# Nanobody mutations against a bacterial 2Fe-2S ferredoxin-type domain-containing protein

Target sequence: MPNIIFIQPDKSEQHISVTSGTSVKDGAVDNSVVGIDANCGGSCACATCHIYIAPEWVGKIEGAEEEENDLLDSATNVQDNSRLSCQIVMTDAMDGLKVYVPVSA

Starting nanobody (VHH), numbered sequentially along the chain: QVQLVESGGGLVQAGGSLRLSCVVSGSIFNSYVKGWYRQAPGKQRELVAAIFRNGTAYYVDSVKGRFTISKDNAKKTVYLQMNSLKPEDTADYFCNLSSVRYRGSDVWGQGTQVTVSS

In silico complex, binder last:
């Protein structure tokens, strides 16, 4: 089961194991990770599941679809390493994926 | 096709400085994360520094305060200013363009050797 590491704004870490095929958002919601919501049900209709990919992981995961980028462009504090966590599906090769939870508005 | 050409490597005494340059040919410079990686003999390639489109920079702890990444968008060039060099900084240094926002493969340069003598 691949692990996801969530880094909170206060630098605390939360290590969560998920089954391959689980989205990062679902892993976060199922384990009560603060700051990641599922207000749009994971349908890529809003930017409430916004996260930052750790710089060392940027080249190791598949890039976003155009629809995801359209939503991200309307989110606050978007950076080059921004993604919607509902659009990132964990695989065994992604074990140890590190993501940063944005500061809540 | 995108190509990355590094320069500025060489031999330097400990405590010295070097400035690496990476010139990017092609159209993707602005939209990709620009990074410097290094690989010492027998070790895995590791991220050293990265700079985003907006100028936000990231550094690994071992170089923080000593290295500065910067860019010149007009020249499509990424720099790594390396100060207070140590023998453990000896490695091949590689320029990289990567993205998590857009589909596409990473682009790597051929590397430039930095050797720090004690």
């Amino acid at each position: 089961m691949p692990n996801i590491i969530f880094i909170q704004p206060d630098k605390s870490e939360q290590h969560i194991s998920v089954t391959s095929g689980t989205s990062v958002k679902d892993g976060a919601v199922d384990n009560s990770v603060v700051g990641i919501d599922a207000n749009c049900g994971g349908s890529c209709a809003c930017a409430t599941c916004h996260i930052y990919i750790a710089p060392e992981w940027v080249g190791k995961i598949e890039g976003a679809e155009e629809e995801e980028n359209d939503l991200l462009d309307s989110a606050t504090n978007v950076q080059d390493n921004s993604r919607l966590s509902c659009q990132i599906v964990m695989t065994d090769a992604m074990d140890g994926l590190k993501v940063y939870v944005p500061v809540s508005a | 096709q995108v190509q990355l050409v590094e320069s500025g490597g060489g031999l330097v005494q400990a405590g010295g400085s070097l400035r690496l340059s990476c010139v990017v040919s092609g159209s993707i410079f602005n939209s990709y994360v620009k990074g410097w990686y290094r690989q010492a003999p027998g070790k895995q390639r590791e991220l050293v520094a990265a700079i985003f489109r907006n100028g936000t920079a990231y550094y690994v702890d071992s170089v923080k305060g000593r290295f500065t990444i910067s860019k010149d968008n007009a020249k499509k060039t990424v720099y790594l200013q390396m100060n207070s060099l140590k023998p453990e900084d000896t490695a091949d240094y590689f320029c990289n363009l990567s993205s998590v926002r857009y589909r596409g493969s990473d682009v790597w340069g051929q590397g430039t050797q930095v050797t720090v003598s004690s």

All structures and binding effects described here come from computed models, not from measurements.

## Round 1: Arg53→Ser

Arg53→Ser in CDR2 raises predicted affinity over the starting design and becomes the reference. Arginine forms a salt bridge with target Asp80, whereas serine offers it a side-chain hydrogen bond; both also bind it through their backbone. A short polar group may suit this spot better than a long, flexible cation.

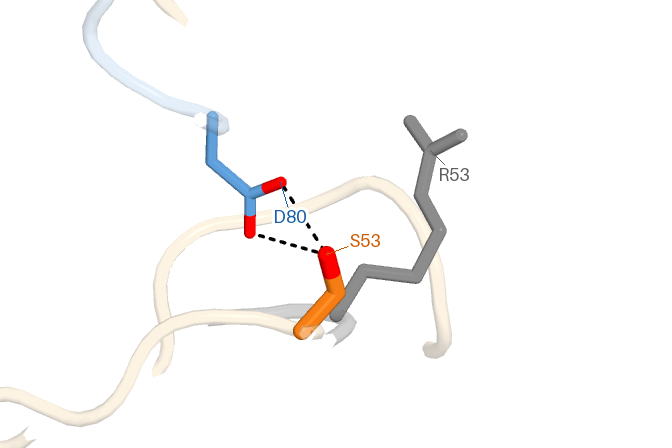
Arg53→Ser beside target Asp80, with the old side chain in gray, the new one in orange and the target in blue. The close-ups each come from a single predicted structure, whose polar contacts are dashed; the description keeps to bonds found in a majority of the models.

## Round 2: Val33→Arg/Ala50→Met/Phe52→Asn/Tyr102→Val

The predicted effect of these four mutations is strongly negative, and the reference stands. No reliable complex emerges. In the reference, Val33 rests against target Asp80 and Phe52 covers target Pro55, Gln79, Asp80 and Asn81, while Ala50 and Tyr102 make only marginal contact. Polar replacements may disrupt that packing, but no single mutation can be blamed.

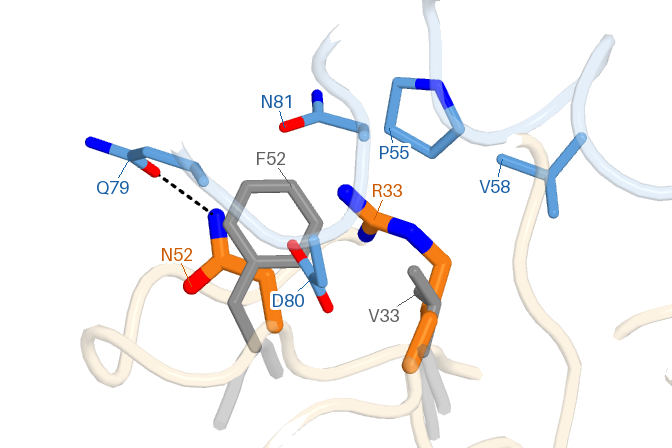
Val33→Arg and Phe52→Asn with target Pro55, Val58, Gln79, Asp80 and Asn81.

## Round 3: Phe52→Leu

With Phe52→Leu in CDR2, predicted affinity rises, and the mutation is carried forward. Leucine still packs against target Gln79, Asp80 and Asn81 but leaves Pro55, which binder Ala50 now meets. Binder Val33 loses contact with Asp80. The smaller hydrophobic side chain perhaps lets the surfaces settle together more easily.

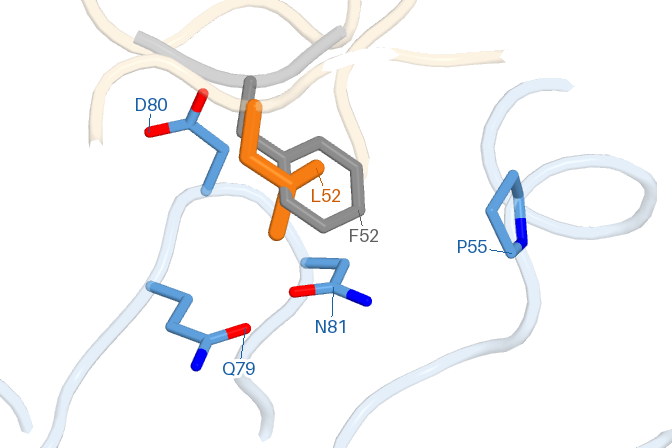
Phe52→Leu with target Pro55, Gln79, Asp80 and Asn81.

## Round 4: Tyr58→Val

Tyr58→Val in CDR2 lowers predicted affinity sharply and is discarded. The tyrosine lies against target Pro55 and Tyr100; valine reaches only the proline. Binder Leu47 and Ala50 also lose Pro55, and Leu52 loses target Gln79, suggesting that the broad ring helps seat this whole face.

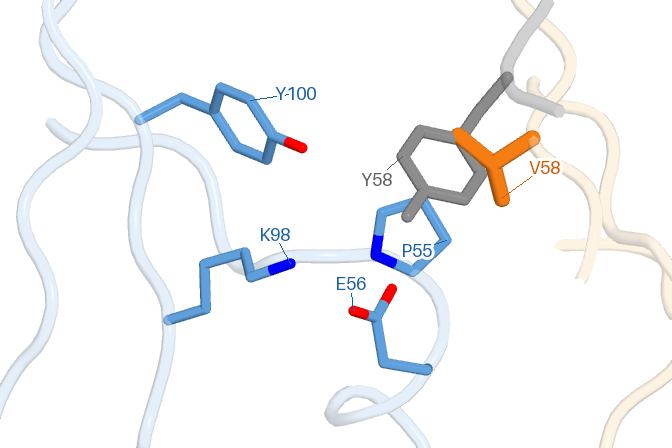
Tyr58→Val with target Pro55, Glu56, Lys98 and Tyr100.

## Round 5: Ser31→Thr/Ser53→Lys/Thr56→Asn/Tyr102→Phe

Together these mutations have a negative predicted effect and are not kept. Lys53 retains the backbone hydrogen bond to target Asp80 but lacks serine's side-chain bond, and Thr31 loses a faint contact with the same aspartate, which binder Val33 regains. Asn56 just grazes target Gln79, and Phe102 stays as peripheral as tyrosine. A long cation at 53 may again fit poorly, though its effect is not isolated.

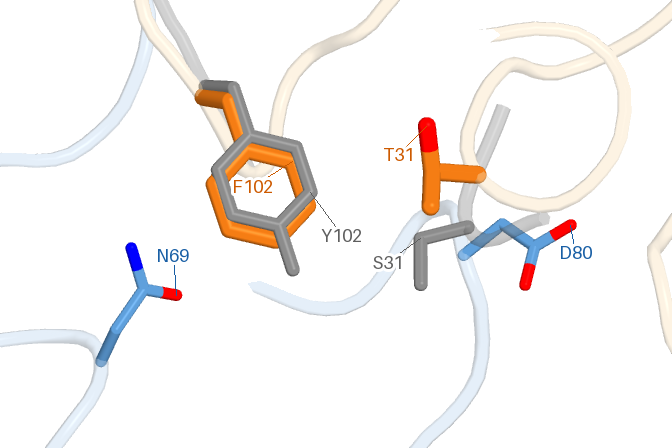
Tyr102→Phe and Ser31→Thr with target Asn69 and Asp80.

## Round 6: Ser31→Tyr/Tyr32→Asn/Ser53→Ala/Val100→Phe

Predicted affinity rises markedly with these four mutations, which together form the new reference. In CDR1, Tyr31 packs against target Val78 and Asp80, where serine only brushed Asp80; position 32 remains marginal. Ala53 keeps just the backbone bond to Asp80. In CDR3, Phe100 retains valine's packing on target Ile53, Val58, Asn81 and Arg83, exchanges Ile61 for Pro55 and Trp57, and bonds through its backbone to Arg83 instead of Ala64.

Elsewhere, binder Asn54 gains a hydrogen bond to target Gln79, Arg101 takes over the Ala64 backbone bond, and Tyr58 meets Glu56. Binder Leu47 and Ala50 leave Pro55, and Leu52 leaves Gln79. The two new rings plausibly cover more nonpolar surface, but the gain belongs to the set.

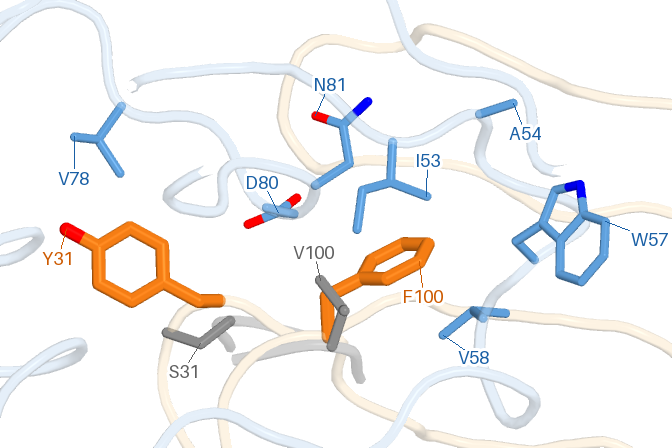
Val100→Phe and Ser31→Tyr with target Ile53, Ala54, Trp57, Val58, Val78, Asp80 and Asn81.

## Round 7: Ala53→Ser/Tyr58→Lys/Ser98→Tyr/Phe100→Tyr

This combination causes a steep fall in predicted affinity and is set aside. Its binding orientation is uncertain. Serine at 53 has already been accommodated, so likelier causes are removal of the Tyr58 ring from target Glu56, a hydroxyl added at 100 in a largely hydrophobic site, or crowding at 98 near target Val58.

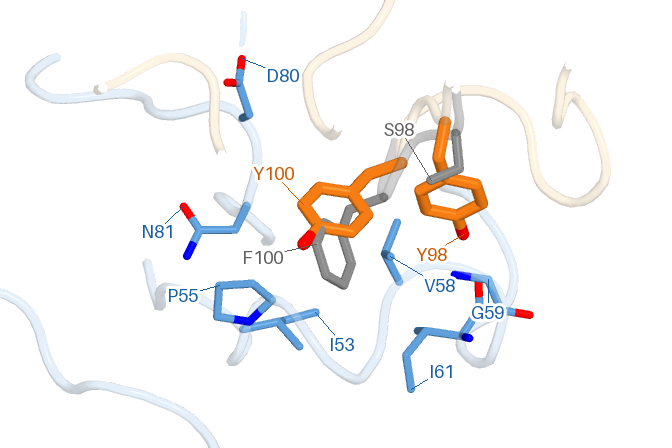
Phe100→Tyr and Ser98→Tyr, overlaid on the earlier design's pose, with target Ile53, Pro55, Val58, Ile61, Asp80 and Asn81.

## Round 8: Tyr31→Gln/Asn32→Arg/Ser99→Val/Phe100→Leu

Here the predicted effect is strongly negative, leaving the reference unchanged. The variant has no dependable docked arrangement. It gives up the Tyr31 ring on target Val78 and Asp80 and the Phe100 ring on the patch around Ile53, while enlarging two residues that scarcely met the target. Lost aromatic packing is a possible explanation.

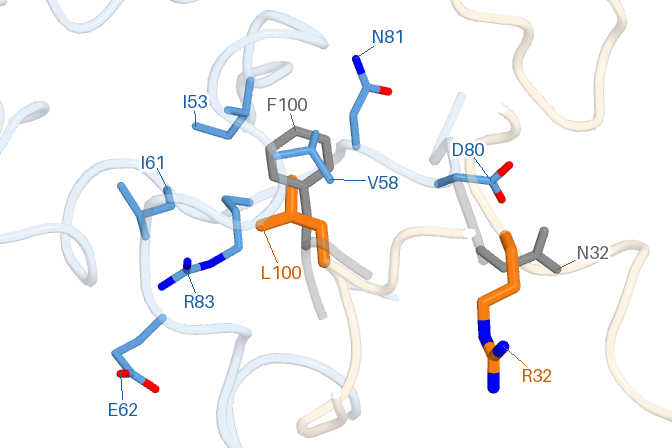
Phe100→Leu and Asn32→Arg with target Ile53, Val58, Ile61, Glu62, Asp80, Asn81 and Arg83.

## Round 9: Tyr31→Phe

Tyr31→Phe greatly reduces predicted affinity and is not adopted. Tyrosine packs against target Val78 and Asp80, but phenylalanine holds no consistent contact. Only the hydroxyl differs, so it may help position the ring beside this polar loop, although no hydrogen bond from it is evident.

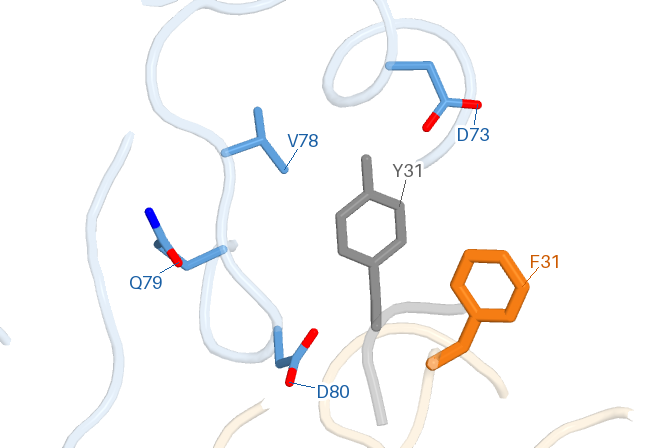
Tyr31→Phe with target Asp73, Val78, Gln79 and Asp80.

## Round 10: Asn32→Tyr

Asn32→Tyr, which restores the starting CDR1 residue, has a large negative predicted effect, so asparagine stays. The faint contact with target Asp80 disappears, binder Tyr102 leaves target Asn69, and Ser98 gains packing on target Val58. These small changes do not explain the size of the loss; an effect on loop shape is possible.

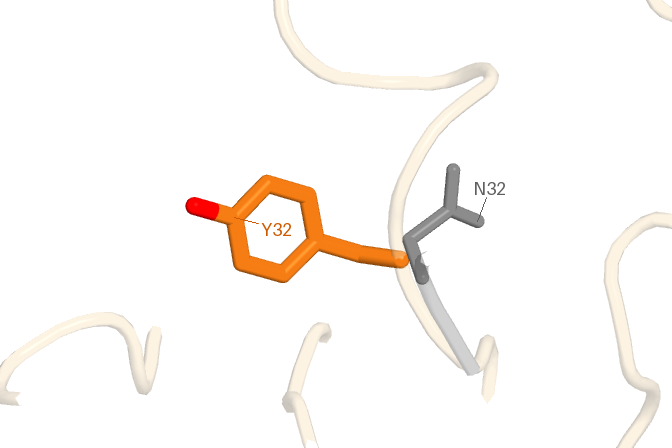
Asn32→Tyr, with no target residue near enough to be drawn.

## Round 11: Tyr31→Val/Asn54→Arg/Tyr58→Ala/Phe100→Leu

Predicted affinity falls far below the reference with these mutations, and none is retained. The model cannot place the nanobody with confidence. Three rings that pack on the target are removed at once, along with the asparagine that hydrogen-bonds to target Gln79. Their separate costs cannot be resolved.

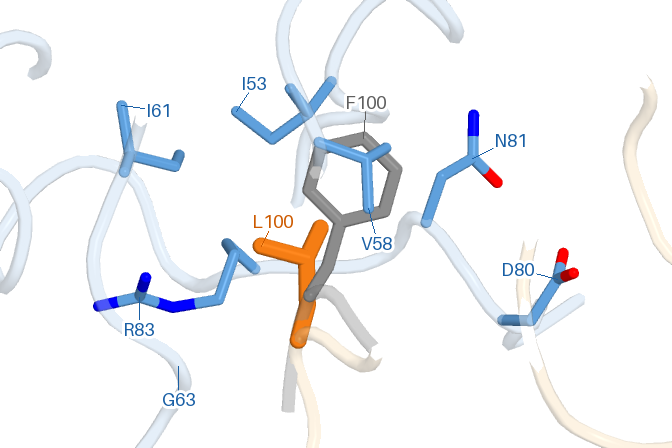
Phe100→Leu with target Ile53, Val58, Ile61, Asp80, Asn81 and Arg83.

## Round 12: Ser99→Arg

For Ser99→Arg in CDR3, the predicted effect is strongly negative, and serine is kept. Serine only skims target Val58, while the arginine variant yields no trustworthy complex. A large charged group may be hard to accommodate beside this hydrophobic residue, even on an acidic target.

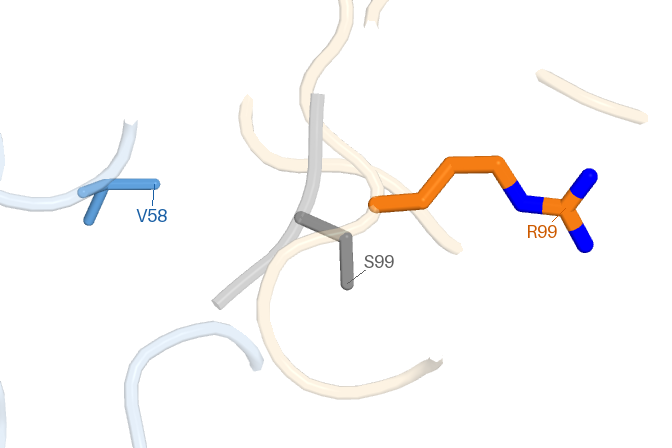
Ser99→Arg beside target Val58.

## Round 13: Val33→Asn

Val33→Asn in CDR1 sends predicted affinity down sharply and is dropped. In the reference, Val33 packs against target Val58; with asparagine, the binding mode is unresolved. An amide probably substitutes poorly in this nonpolar contact, consistent with the outcome of the set containing Arg33.

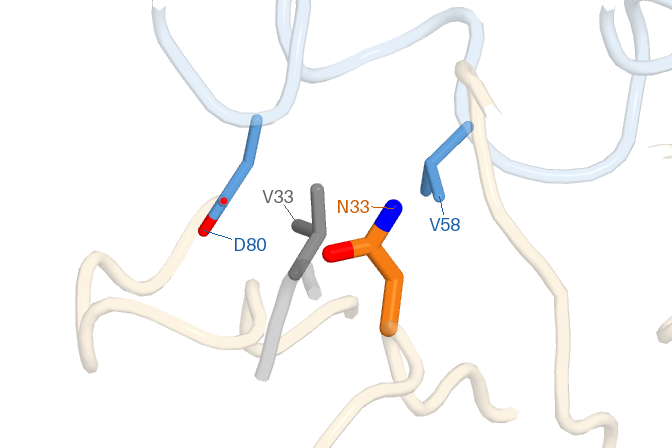
Val33→Asn with target Val58 and Asp80.

## Round 14: Phe100→Gln

Phe100→Gln produces a large fall in predicted affinity, so phenylalanine remains. Glutamine hydrogen-bonds to target Arg83 and the backbones of Val58 and Ile61, and its own backbone bonds to Ala64 and Asp80. However, it loses packing on Pro55 and Trp57. Binder Ala50, Tyr58 and Ser98 gain contacts, but Tyr31 leaves target Val78 and Asp80, and Asn54 loses its bond to Gln79. The added polar interactions apparently cannot make up for these losses.

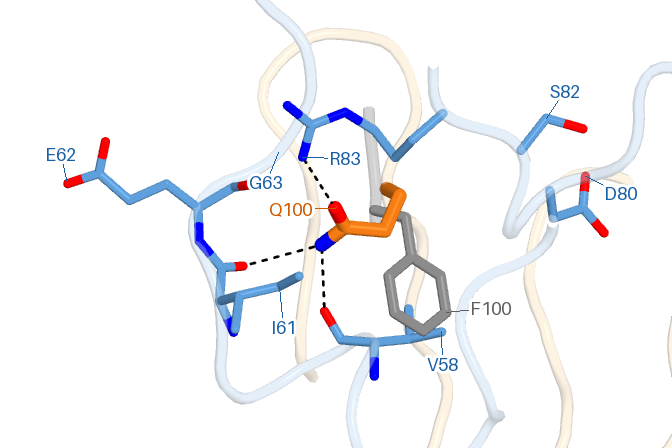
Phe100→Gln with target Val58, Ile61, Glu62, Asp80, Ser82 and Arg83.

## Round 15: Tyr58→Gln

The predicted effect of Tyr58→Gln is strongly negative, and the reference is retained. Tyrosine rests on target Glu56, whereas the glutamine variant finds no convincing orientation. As with valine, lysine and alanine here, the missing element may be a broad, rigid surface against the target helix.

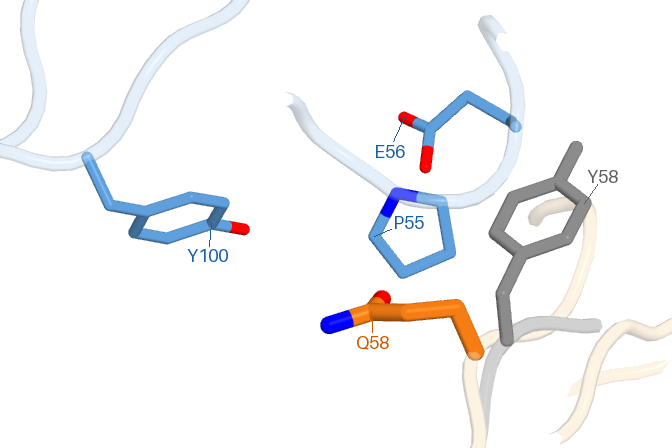
Tyr58→Gln with target Pro55, Glu56 and Tyr100.

## Round 16: Tyr31→Leu

With Tyr31→Leu, predicted affinity falls substantially, and tyrosine is kept. Like phenylalanine, leucine fails to maintain contact with target Val78 and Asp80. Hydrophobic bulk alone seems insufficient on this partly polar surface.

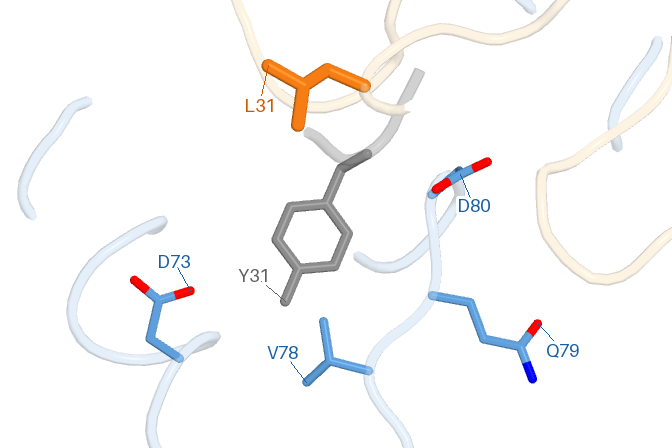
Tyr31→Leu with target Asp73, Val78, Gln79 and Asp80.

## Final design and target preferences

The best design is the round 6 reference, carrying Ser31→Tyr/Tyr32→Asn/Phe52→Leu/Arg53→Ala/Val100→Phe. Its interface is confidently modelled, and its predicted affinity is far above that of the start.

Final sequence: QVQLVESGGGLVQAGGSLRLSCVVSGSIFNYNVKGWYRQAPGKQRELVAAILANGTAYYVDSVKGRFTISKDNAKKTVYLQMNSLKPEDTADYFCNLSSFRYRGSDVWGQGTQVTVSS

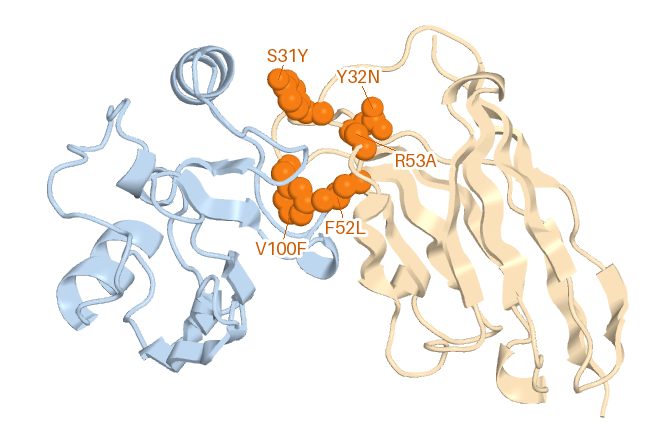
The final complex, with the target in pale blue, the binder in pale orange and side chains that differ from the start as orange spheres.

The predictions favor a hydrophobic center with polar contacts around it. Binder Phe100 occupies the patch formed by target Ile53, Pro55, Trp57 and Val58, supported by binder Val33 and Leu52. Tyrosines are preferred at binder 31, against target Val78 and Asp80, and at 58, against Glu56. A small residue at 53 suffices for the backbone bond to Asp80, while Asn54 bonds to Gln79.

Binder Arg101 forms a salt bridge with target Asp73, and Arg103 does so with Glu62 and Glu65. Neither is mutated, so their importance is inferred from contacts alone.

The predictions argue against replacing either tyrosine, introducing polar side chains at 33 or 100, restoring tyrosine at 32, or placing long cations at 53 or 99.